# Minibinder substitutions against a DUF2493 protein

A glutamate flanked by two isoleucines along one helix marked the middle of this site, setting a negative charge amid greasy side chains. The target was a DUF2493 domain-containing protein from metagenomes, possibly just one domain of it.

Target sequence: MRMRVLICGSRNWKEEDVIPEYRIEEYIKTLPPNAVIVHGAAPGADTVADRVARERGHTVIEFKANWTLYGDAAGPIRNQEMLDIGKPDRVVAFHEDIVNSVGTKDMIARARKAMLPVEMFNG

Starting 94-residue minibinder: MDELEKLLEEYLEKAGEEYIEYVKEFNFEGLSEEEKEQIKEAIALSNIKAAKIKAFEQYKESFPEDYAKDIKELKEALFEEFPEFKEKFKEVLE

Computed backbone of the complex, before any changes:
Amino acid sequence: MRMRVLICGSRNWKEEDVIPEYRIEEYIKTLPPNAVIVHGAAPGADTVADRVARERGHTVIEFKANWTLYGDAAGPIRNQEMLDIGKPDRVVAFHEDIVNSVGTKDMIARARKAMLPVEMFNG
Amino acid sequence: MDELEKLLEEYLEKAGEEYIEYVKEFNFEGLSEEEKEQIKEAIALSNIKAAKIKAFEQYKESFPEDYAKDIKELKEALFEEFPEFKEKFKEVLE
Repeated sequence: MRMRVLICGSRNWKEEDVIPEYRIEEYIKTLPPNAVIVHGAAPGADTVADRVARERGHTVIEFKANWTLYGDAAGPIRNQEMLDIGKPDRVVAFHEDIVNSVGTKDMIARARKAMLPVEMFNG
Repeated sequence: MDELEKLLEEYLEKAGEEYIEYVKEFNFEGLSEEEKEQIKEAIALSNIKAAKIKAFEQYKESFPEDYAKDIKELKEALFEEFPEFKEKFKEVLE
């Protein structure tokens, strides 16, 4: 049974931002080669994790928010779907300021309610 | 309780349609057949759960006195069908 790791984080990081990419890449390198990456298809950390994981040959499970159907609730609904359907073994957050975030803070809270390990990386 | 049953039927029918669309759009690339079946089963259960919650919320809004009388039985039925919900939903389903 393959390990599933949910990666979430800042929406502000772009693929060309070297420092955030390096940190996400270094984390992914620590995983078993067959680990599965779960993410929410958001800009920033999710997009970087998606590219790095695929370049390294990891299977990726992507959950897109349906903003058209759910409006402001789309993010939280997608976050819960990642837990209920993706069934990750742990959650890892990459965000420069988690305390003041919205989506990342929501994901962490849901993961903790689900009794999942959470790792947090600032910066 | 006839109104609740009608709402349940309506939302469960929508859940079946939503299941088909969700699976159609879901990317299963790189997953084993066992993993694909696990995910499809999880999607189905998630949609059924959401449909029942939506039906209960609509019942509460449309028939508040009947809902207040029935709420204990509704929670017990939901948790019997989905035992894993006791921790996840006891805070949501007042």

All structures, and all verdicts on whether binding rose, fell or held, were computed rather than measured. Each mutant was built on and compared with the reference, meaning the best design so far.

## Aspartate in place of Tyr22

The binder's Tyr22, on helix 1, hydrogen-bonded to the target's Glu81 and lay against both it and Ile85. The aspartate mutant was predicted to be a far worse binder than the reference. No reliable pose emerged, plausibly because a short acid gave up the ring's packing and faced another negative charge.

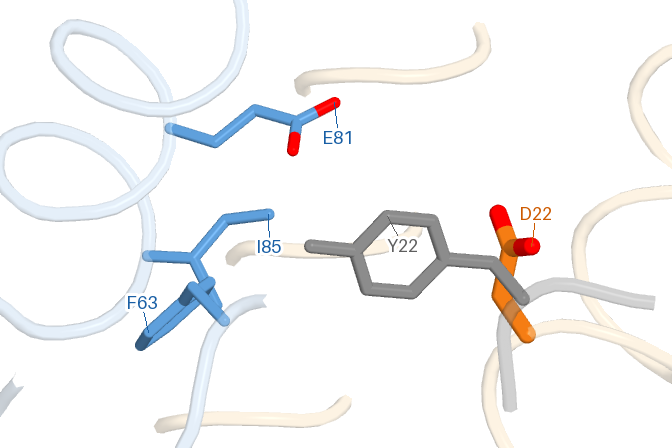
Aspartate in place of Tyr22 near Phe63, Glu81 and Ile85, with the old side chain gray, the new orange and target residues blue. Each close-up shows one of several predicted models, with close polar atoms joined by dashes; only those that persist from model to model count as bonds in the text.

## Phenylalanine in place of Tyr22, leucine in place of Ile43

Like Tyr22, the binder's Ile43 on helix 2 rested on the target's Ile85. This pair was modelled as binding much more loosely, with no dependable pose. Losing the hydroxyl that could bond to Glu81 may have mattered, but the substitutions were not separated.

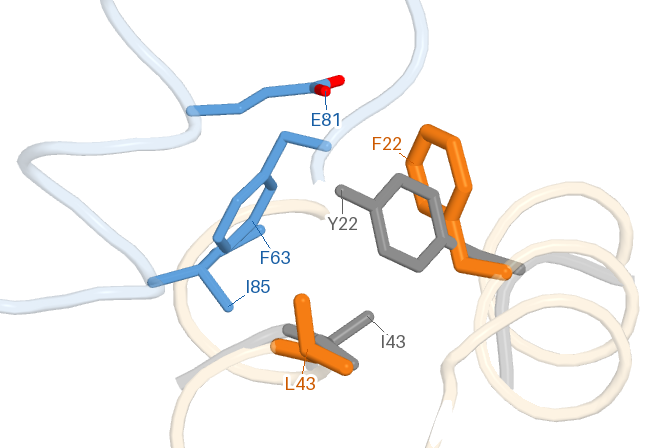
Phe22 and Leu43 with the target's Phe63, Glu81 and Ile85.

## Arginine in place of Tyr22, glycine in place of Ala42

Ala42, on helix 2, was another of the binder's contacts with Ile85, alongside Tyr22. The combination was a predicted improvement and became the reference.

Arg22 formed a salt bridge with the target's Glu81, while Gly42 only grazed Ile85. The pose shifted: the binder's Glu18 reached Asn66 and Leu69, and its Glu35 paired with Arg4, though Ile43 slipped off Ile85. Charge pairing probably helped, but so might the repositioning.

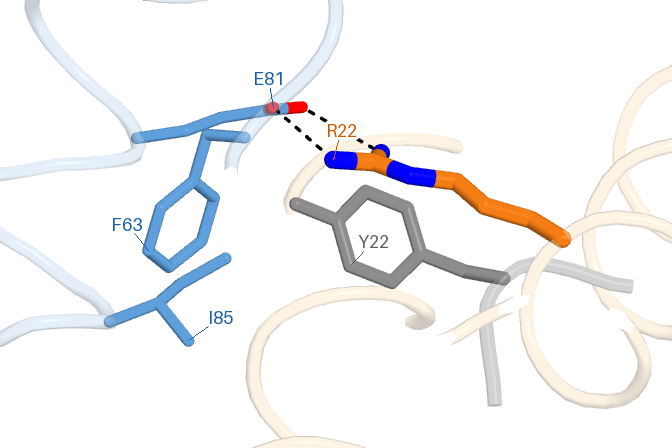
Arginine in place of Tyr22 beside the target's Phe63, Glu81 and Ile85.

## Isoleucine in place of Arg22, alanine in place of Asn27

Arg22 held the bridge to Glu81, whereas the binder's loop residue Asn27 only brushed the target's Arg54 and Val60. With both substitutions, computed binding appeared greatly diminished, and the complex could not be placed with confidence. Isoleucine offered Glu81 no polar partner, the likelier of the two causes.

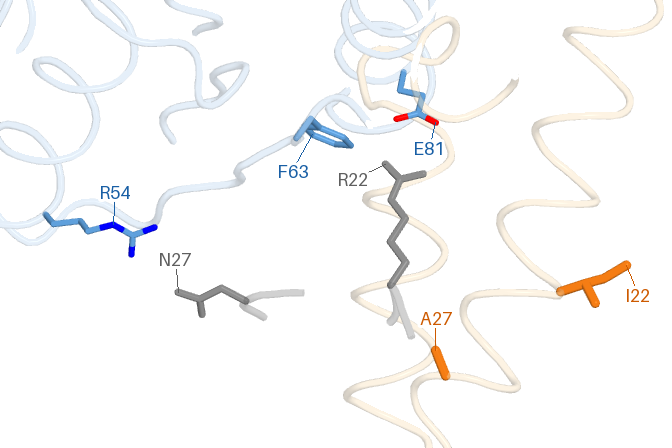
Ile22 and Ala27 with the target's Arg54, Phe63 and Glu81.

## Asparagine in place of Lys88, phenylalanine in place of Val92

On binder helix 4, Lys88 sat near the target's similarly positive Arg110, and Val92 had no lasting contact. This mutant was expected to bind more tightly and took over as the reference.

Asn88 packed against Gln80 and made a backbone hydrogen bond with Arg110, while Phe92 covered Ala73 and Pro76. The binder's Tyr11 also met Leu69, and Ala50 and Ile53 met Ile77, although Phe26 left Phe63. Relieved repulsion and added nonpolar burial could both have contributed.

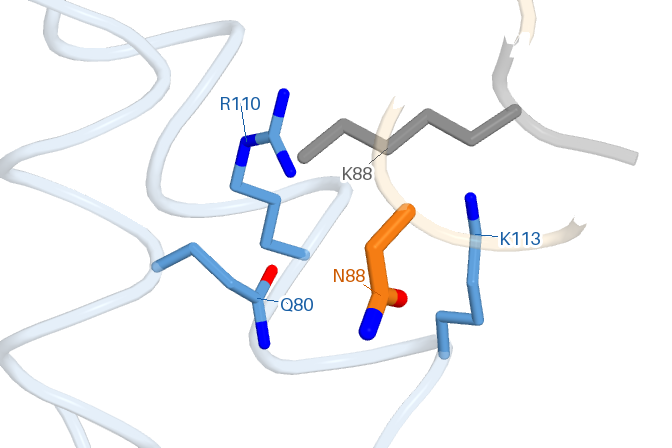
Asparagine in place of Lys88 with the target's Gln80, Arg110 and Lys113.

## Glutamate in place of Asn88

Asn88 engaged the target's Gln80 and Arg110. The glutamate mutant was predicted to be a worse binder than the reference. Despite its opposite charge, Glu88 hardly reached Arg110, and the binder's neighboring Glu87 and Phe89 lost contacts with Lys113 and Gln80. The longer side chain may have fitted poorly.

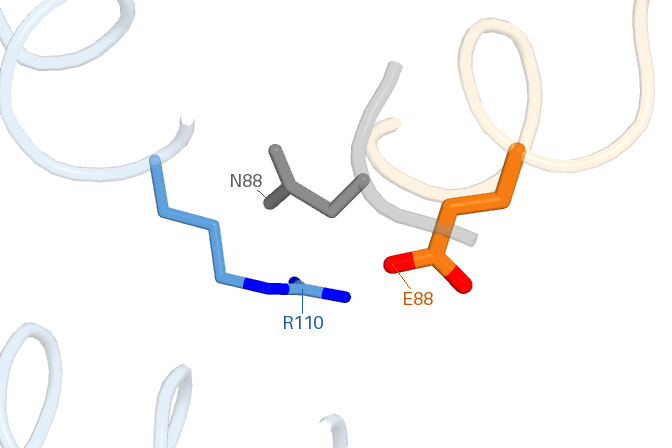
Glutamate in place of Asn88 near the target's Arg110.

## Aspartate in place of Asn88

This substitution kept the size of the residue touching Gln80 and Arg110 but added a charge. The mutant was modelled as binding about like the reference, which kept Asn88. Asp88 had no persistent target contact and several other contacts lapsed, so the interface did not explain the tie. Set beside glutamate, it hinted that length mattered more than negative charge.

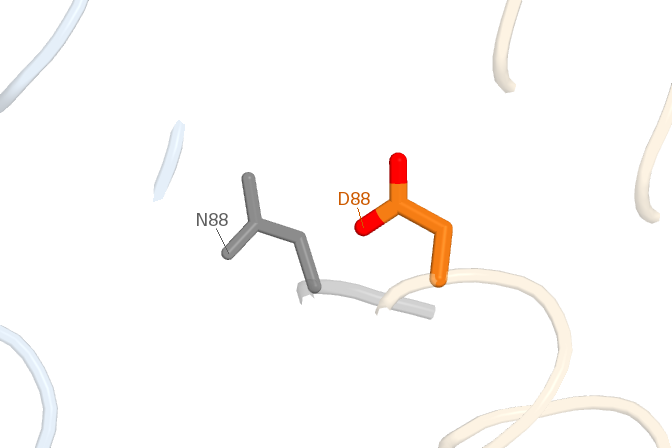
Aspartate in place of the binder's Asn88.

## Lysine in place of Arg22, glutamate in place of Phe89

Arg22 paired with the target's Glu81, and Phe89 on helix 4 lay across Ile77 and Gln80. Together the substitutions were a large predicted setback.

Lys22 kept the salt bridge, but Glu89 made no stable contact. The pose moved, gaining some contacts while helix 1 lost its hold on Asn66 and Leu69. Swapping a ring for a charge beside Ile77 seemed the main cost, though lysine could not be cleared.

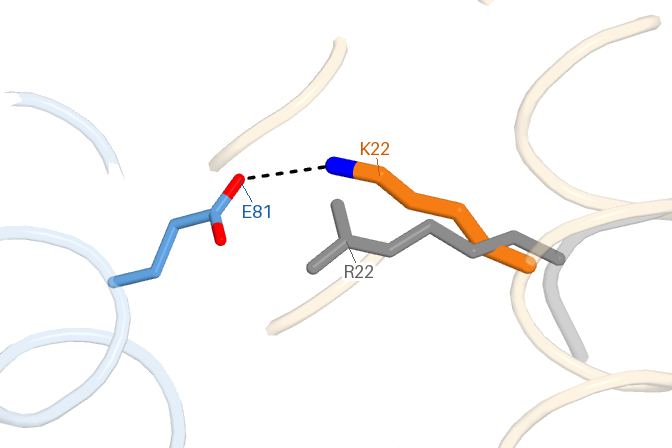
Lysine in place of Arg22 facing the target's Glu81.

## Leucine in place of Ile43

In the reference, Ile43 barely reached the target's Ile85. With leucine alone, modelled binding appeared enhanced, and this mutant became the reference.

Leu43 packed against Ile85, and the binder's Phe26 regained Phe63. Branching farther from the backbone probably suited this nonpolar patch. That also cast suspicion on Phe22 in the earlier pairing with leucine, although the background had since changed.

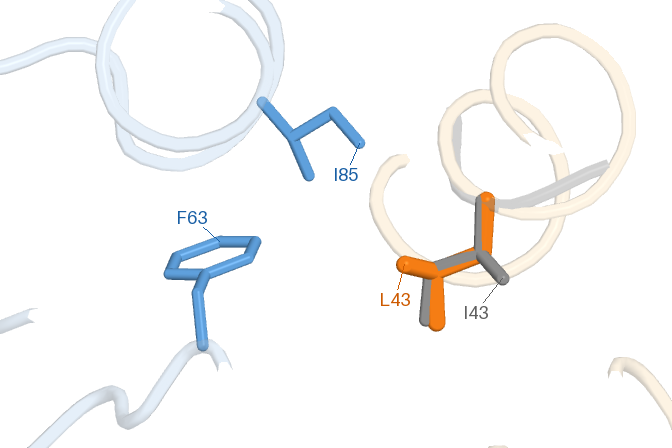
Leucine in place of Ile43 beside the target's Phe63 and Ile85.

## Aspartate in place of Glu29, glycine in place of Ala50

The binder's Glu29, in a loop, skimmed the target's Thr59, while Ala50 on helix 2 nestled against Tyr70 and Ile77. This mutant was expected to bind more weakly than the reference.

Asp29 remained marginal, Gly50 scarcely met either partner, and the binder's Tyr11 left Leu69. Removing the methyl group probably cost packing and helix stability, though glycine was not tested alone.

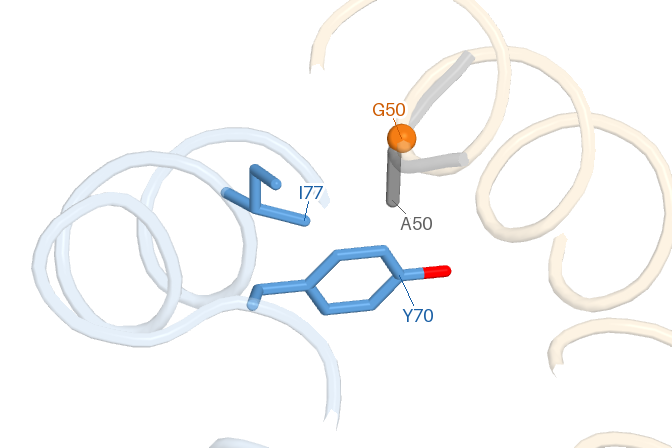
Glycine in place of Ala50 with the target's Tyr70 and Ile77.

## Asparagine in place of Ala50

Here the methyl group against Tyr70 and Ile77 gave way to an amide. The mutant was computed to be a worse binder. Asn50 still touched both, but the binder's Tyr11 and Lys14 lost Leu69, and Ile53 lost Ile77. A larger, polar group may have wedged the surfaces apart.

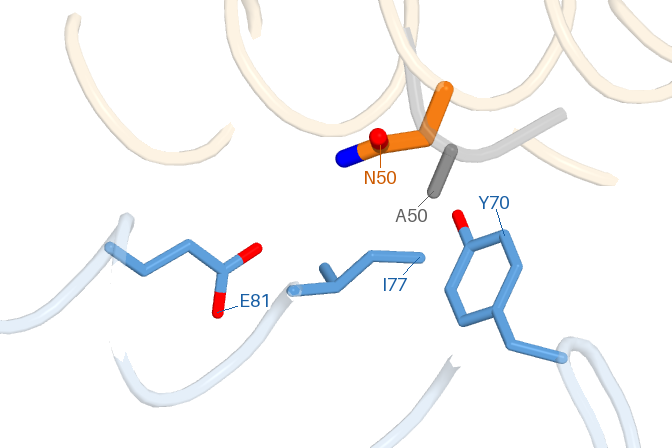
Asparagine in place of Ala50 among the target's Tyr70, Ile77 and Glu81.

## Aspartate in place of Glu18, alanine in place of Asn47

Glu18 on binder helix 1 hydrogen-bonded to the target's Asn66 and leaned on Leu69, while Asn47 on helix 2 only grazed Tyr70 and Glu81. The pair was predicted to bind much like the reference, which stayed. Asp18 preserved both contacts and Ala47 remained peripheral, consistent with little change, although Phe26 came off Phe63.

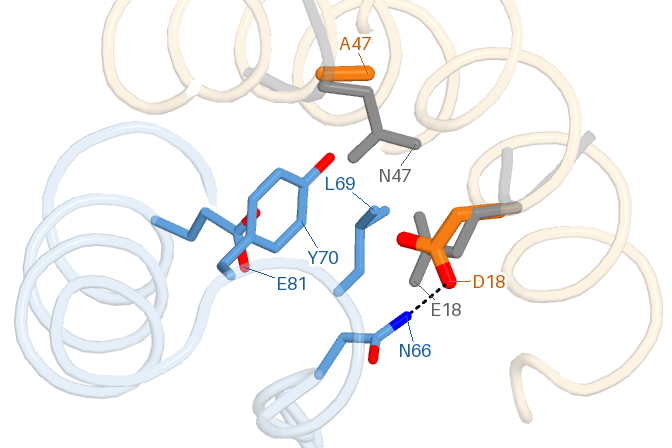
Asp18 and Ala47 with the target's Asn66, Leu69, Tyr70 and Glu81.

## Aspartate in place of Glu18, phenylalanine in place of Leu93

Glu18 contacted Asn66 and Leu69, whereas Leu93, near the binder's C-terminus, had no steady partner on the target. This combination was a predicted improvement and became the reference.

Asp18 made the same contacts as glutamate, and Phe93 stayed off the target, leaving the gain unexplained. The previous tie pointed toward Phe93, but neither substitution was isolated.

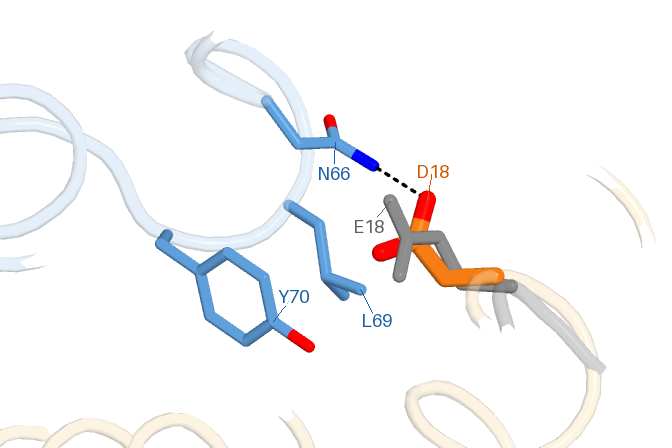
Aspartate in place of Glu18 beside the target's Asn66, Leu69 and Tyr70.

## Glutamine in place of Glu87

Glu87 on helix 4 lay against the target's Lys113 and shared a backbone hydrogen bond with it. With glutamine there, predicted binding appeared diminished. Gln87 lost contact, and the binder's Asn88 let go of Gln80 and Arg110. The negative charge may have helped hold this helix near the target's basic residues.

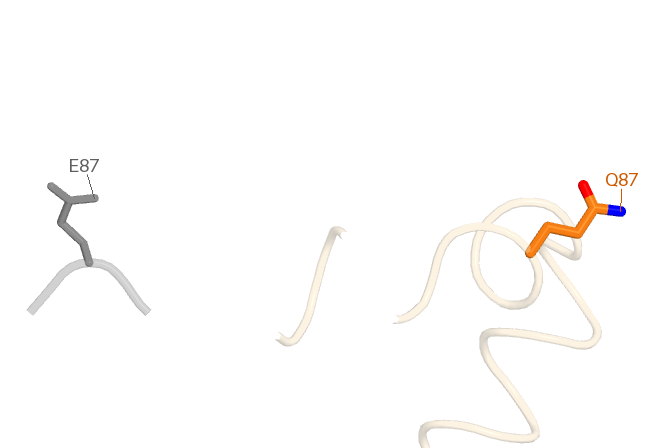
Glutamine in place of the binder's Glu87.

## Lysine in place of Glu35, arginine in place of Ala50

Glu35 on helix 2 formed salt bridges with the target's Arg2 and Arg4, and Ala50 fitted against Tyr70 and Ile77. This mutant was expected to bind far more weakly, and no trustworthy pose was found. Either change could have been responsible, since lysine reversed a complementary charge and arginine put bulk in a snug spot.

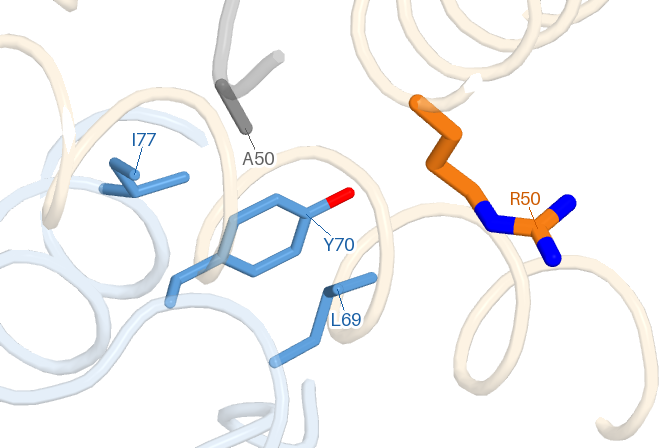
Arginine in place of Ala50 with the target's Leu69, Tyr70 and Ile77.

## Lysine in place of Gly42, histidine in place of Phe92

The binder's Gly42 only brushed the target's Ile85, while Phe92 covered Ala73 and Pro76. The mutant was predicted to be a worse binder than the reference.

Lys42 reached Ile85 but approached the target's positive Lys87, and the binder's Gln38 lost its contacts with both. His92 made no lasting contact. Repulsion and lost nonpolar packing were both plausible causes.

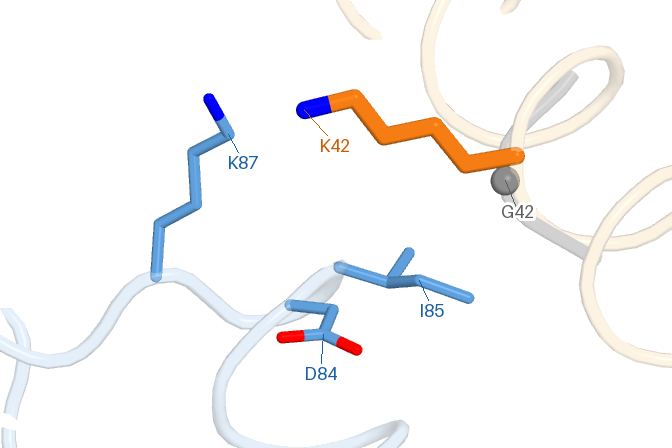
Lysine in place of Gly42 near the target's Asp84, Ile85 and Lys87.

## The best design and what the target favored

The best design was the mutant that introduced Asp18 and Phe93, carrying forward Arg22, Gly42, Leu43, Asn88 and Phe92. It was predicted to bind far better than the starting design, with a confidently modelled interface.

Final sequence: MDELEKLLEEYLEKAGEDYIERVKEFNFEGLSEEEKEQIKEGLALSNIKAAKIKAFEQYKESFPEDYAKDIKELKEALFEEFPEFKENFKEFFE

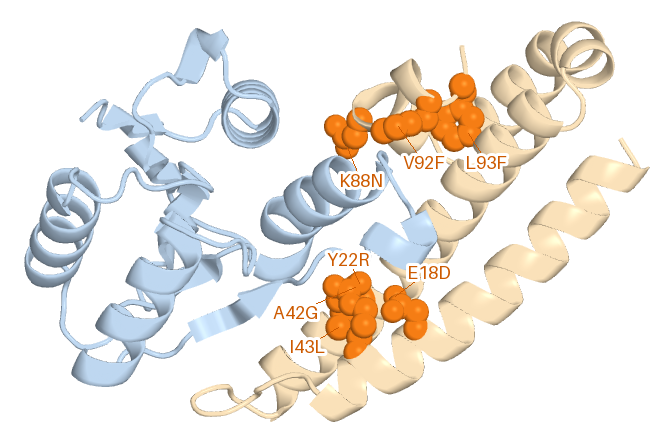
The final complex, with the target pale blue, the binder pale orange and side chains that differ from the start as orange spheres.

The predictions favored a hydrogen-bond donor at binder position 22 facing the target's Glu81, with arginine in the best design. Nonpolar packing surrounded that pair: Leu43 on Phe63 and Ile85, a small Ala50 against Tyr70 and Ile77, Phe89 on Ile77 and Gln80, and Phe92 over Ala73 and Pro76. At the edges, they favored acids at binder positions 35 (facing Arg2 and Arg4) and 87 (by Lys113), either acid at 18 for Asn66, and a short polar residue at 88.

They argued against aspartate at binder position 22, asparagine at 50, glutamine at 87 and glutamate at 88. On the weaker evidence of paired substitutions, they also discouraged purely nonpolar residues at 22, glycine or arginine at 50, polar replacements for the rings at 89 and 92, and positive charges near the target's Arg2, Arg4, Lys87 and Arg110.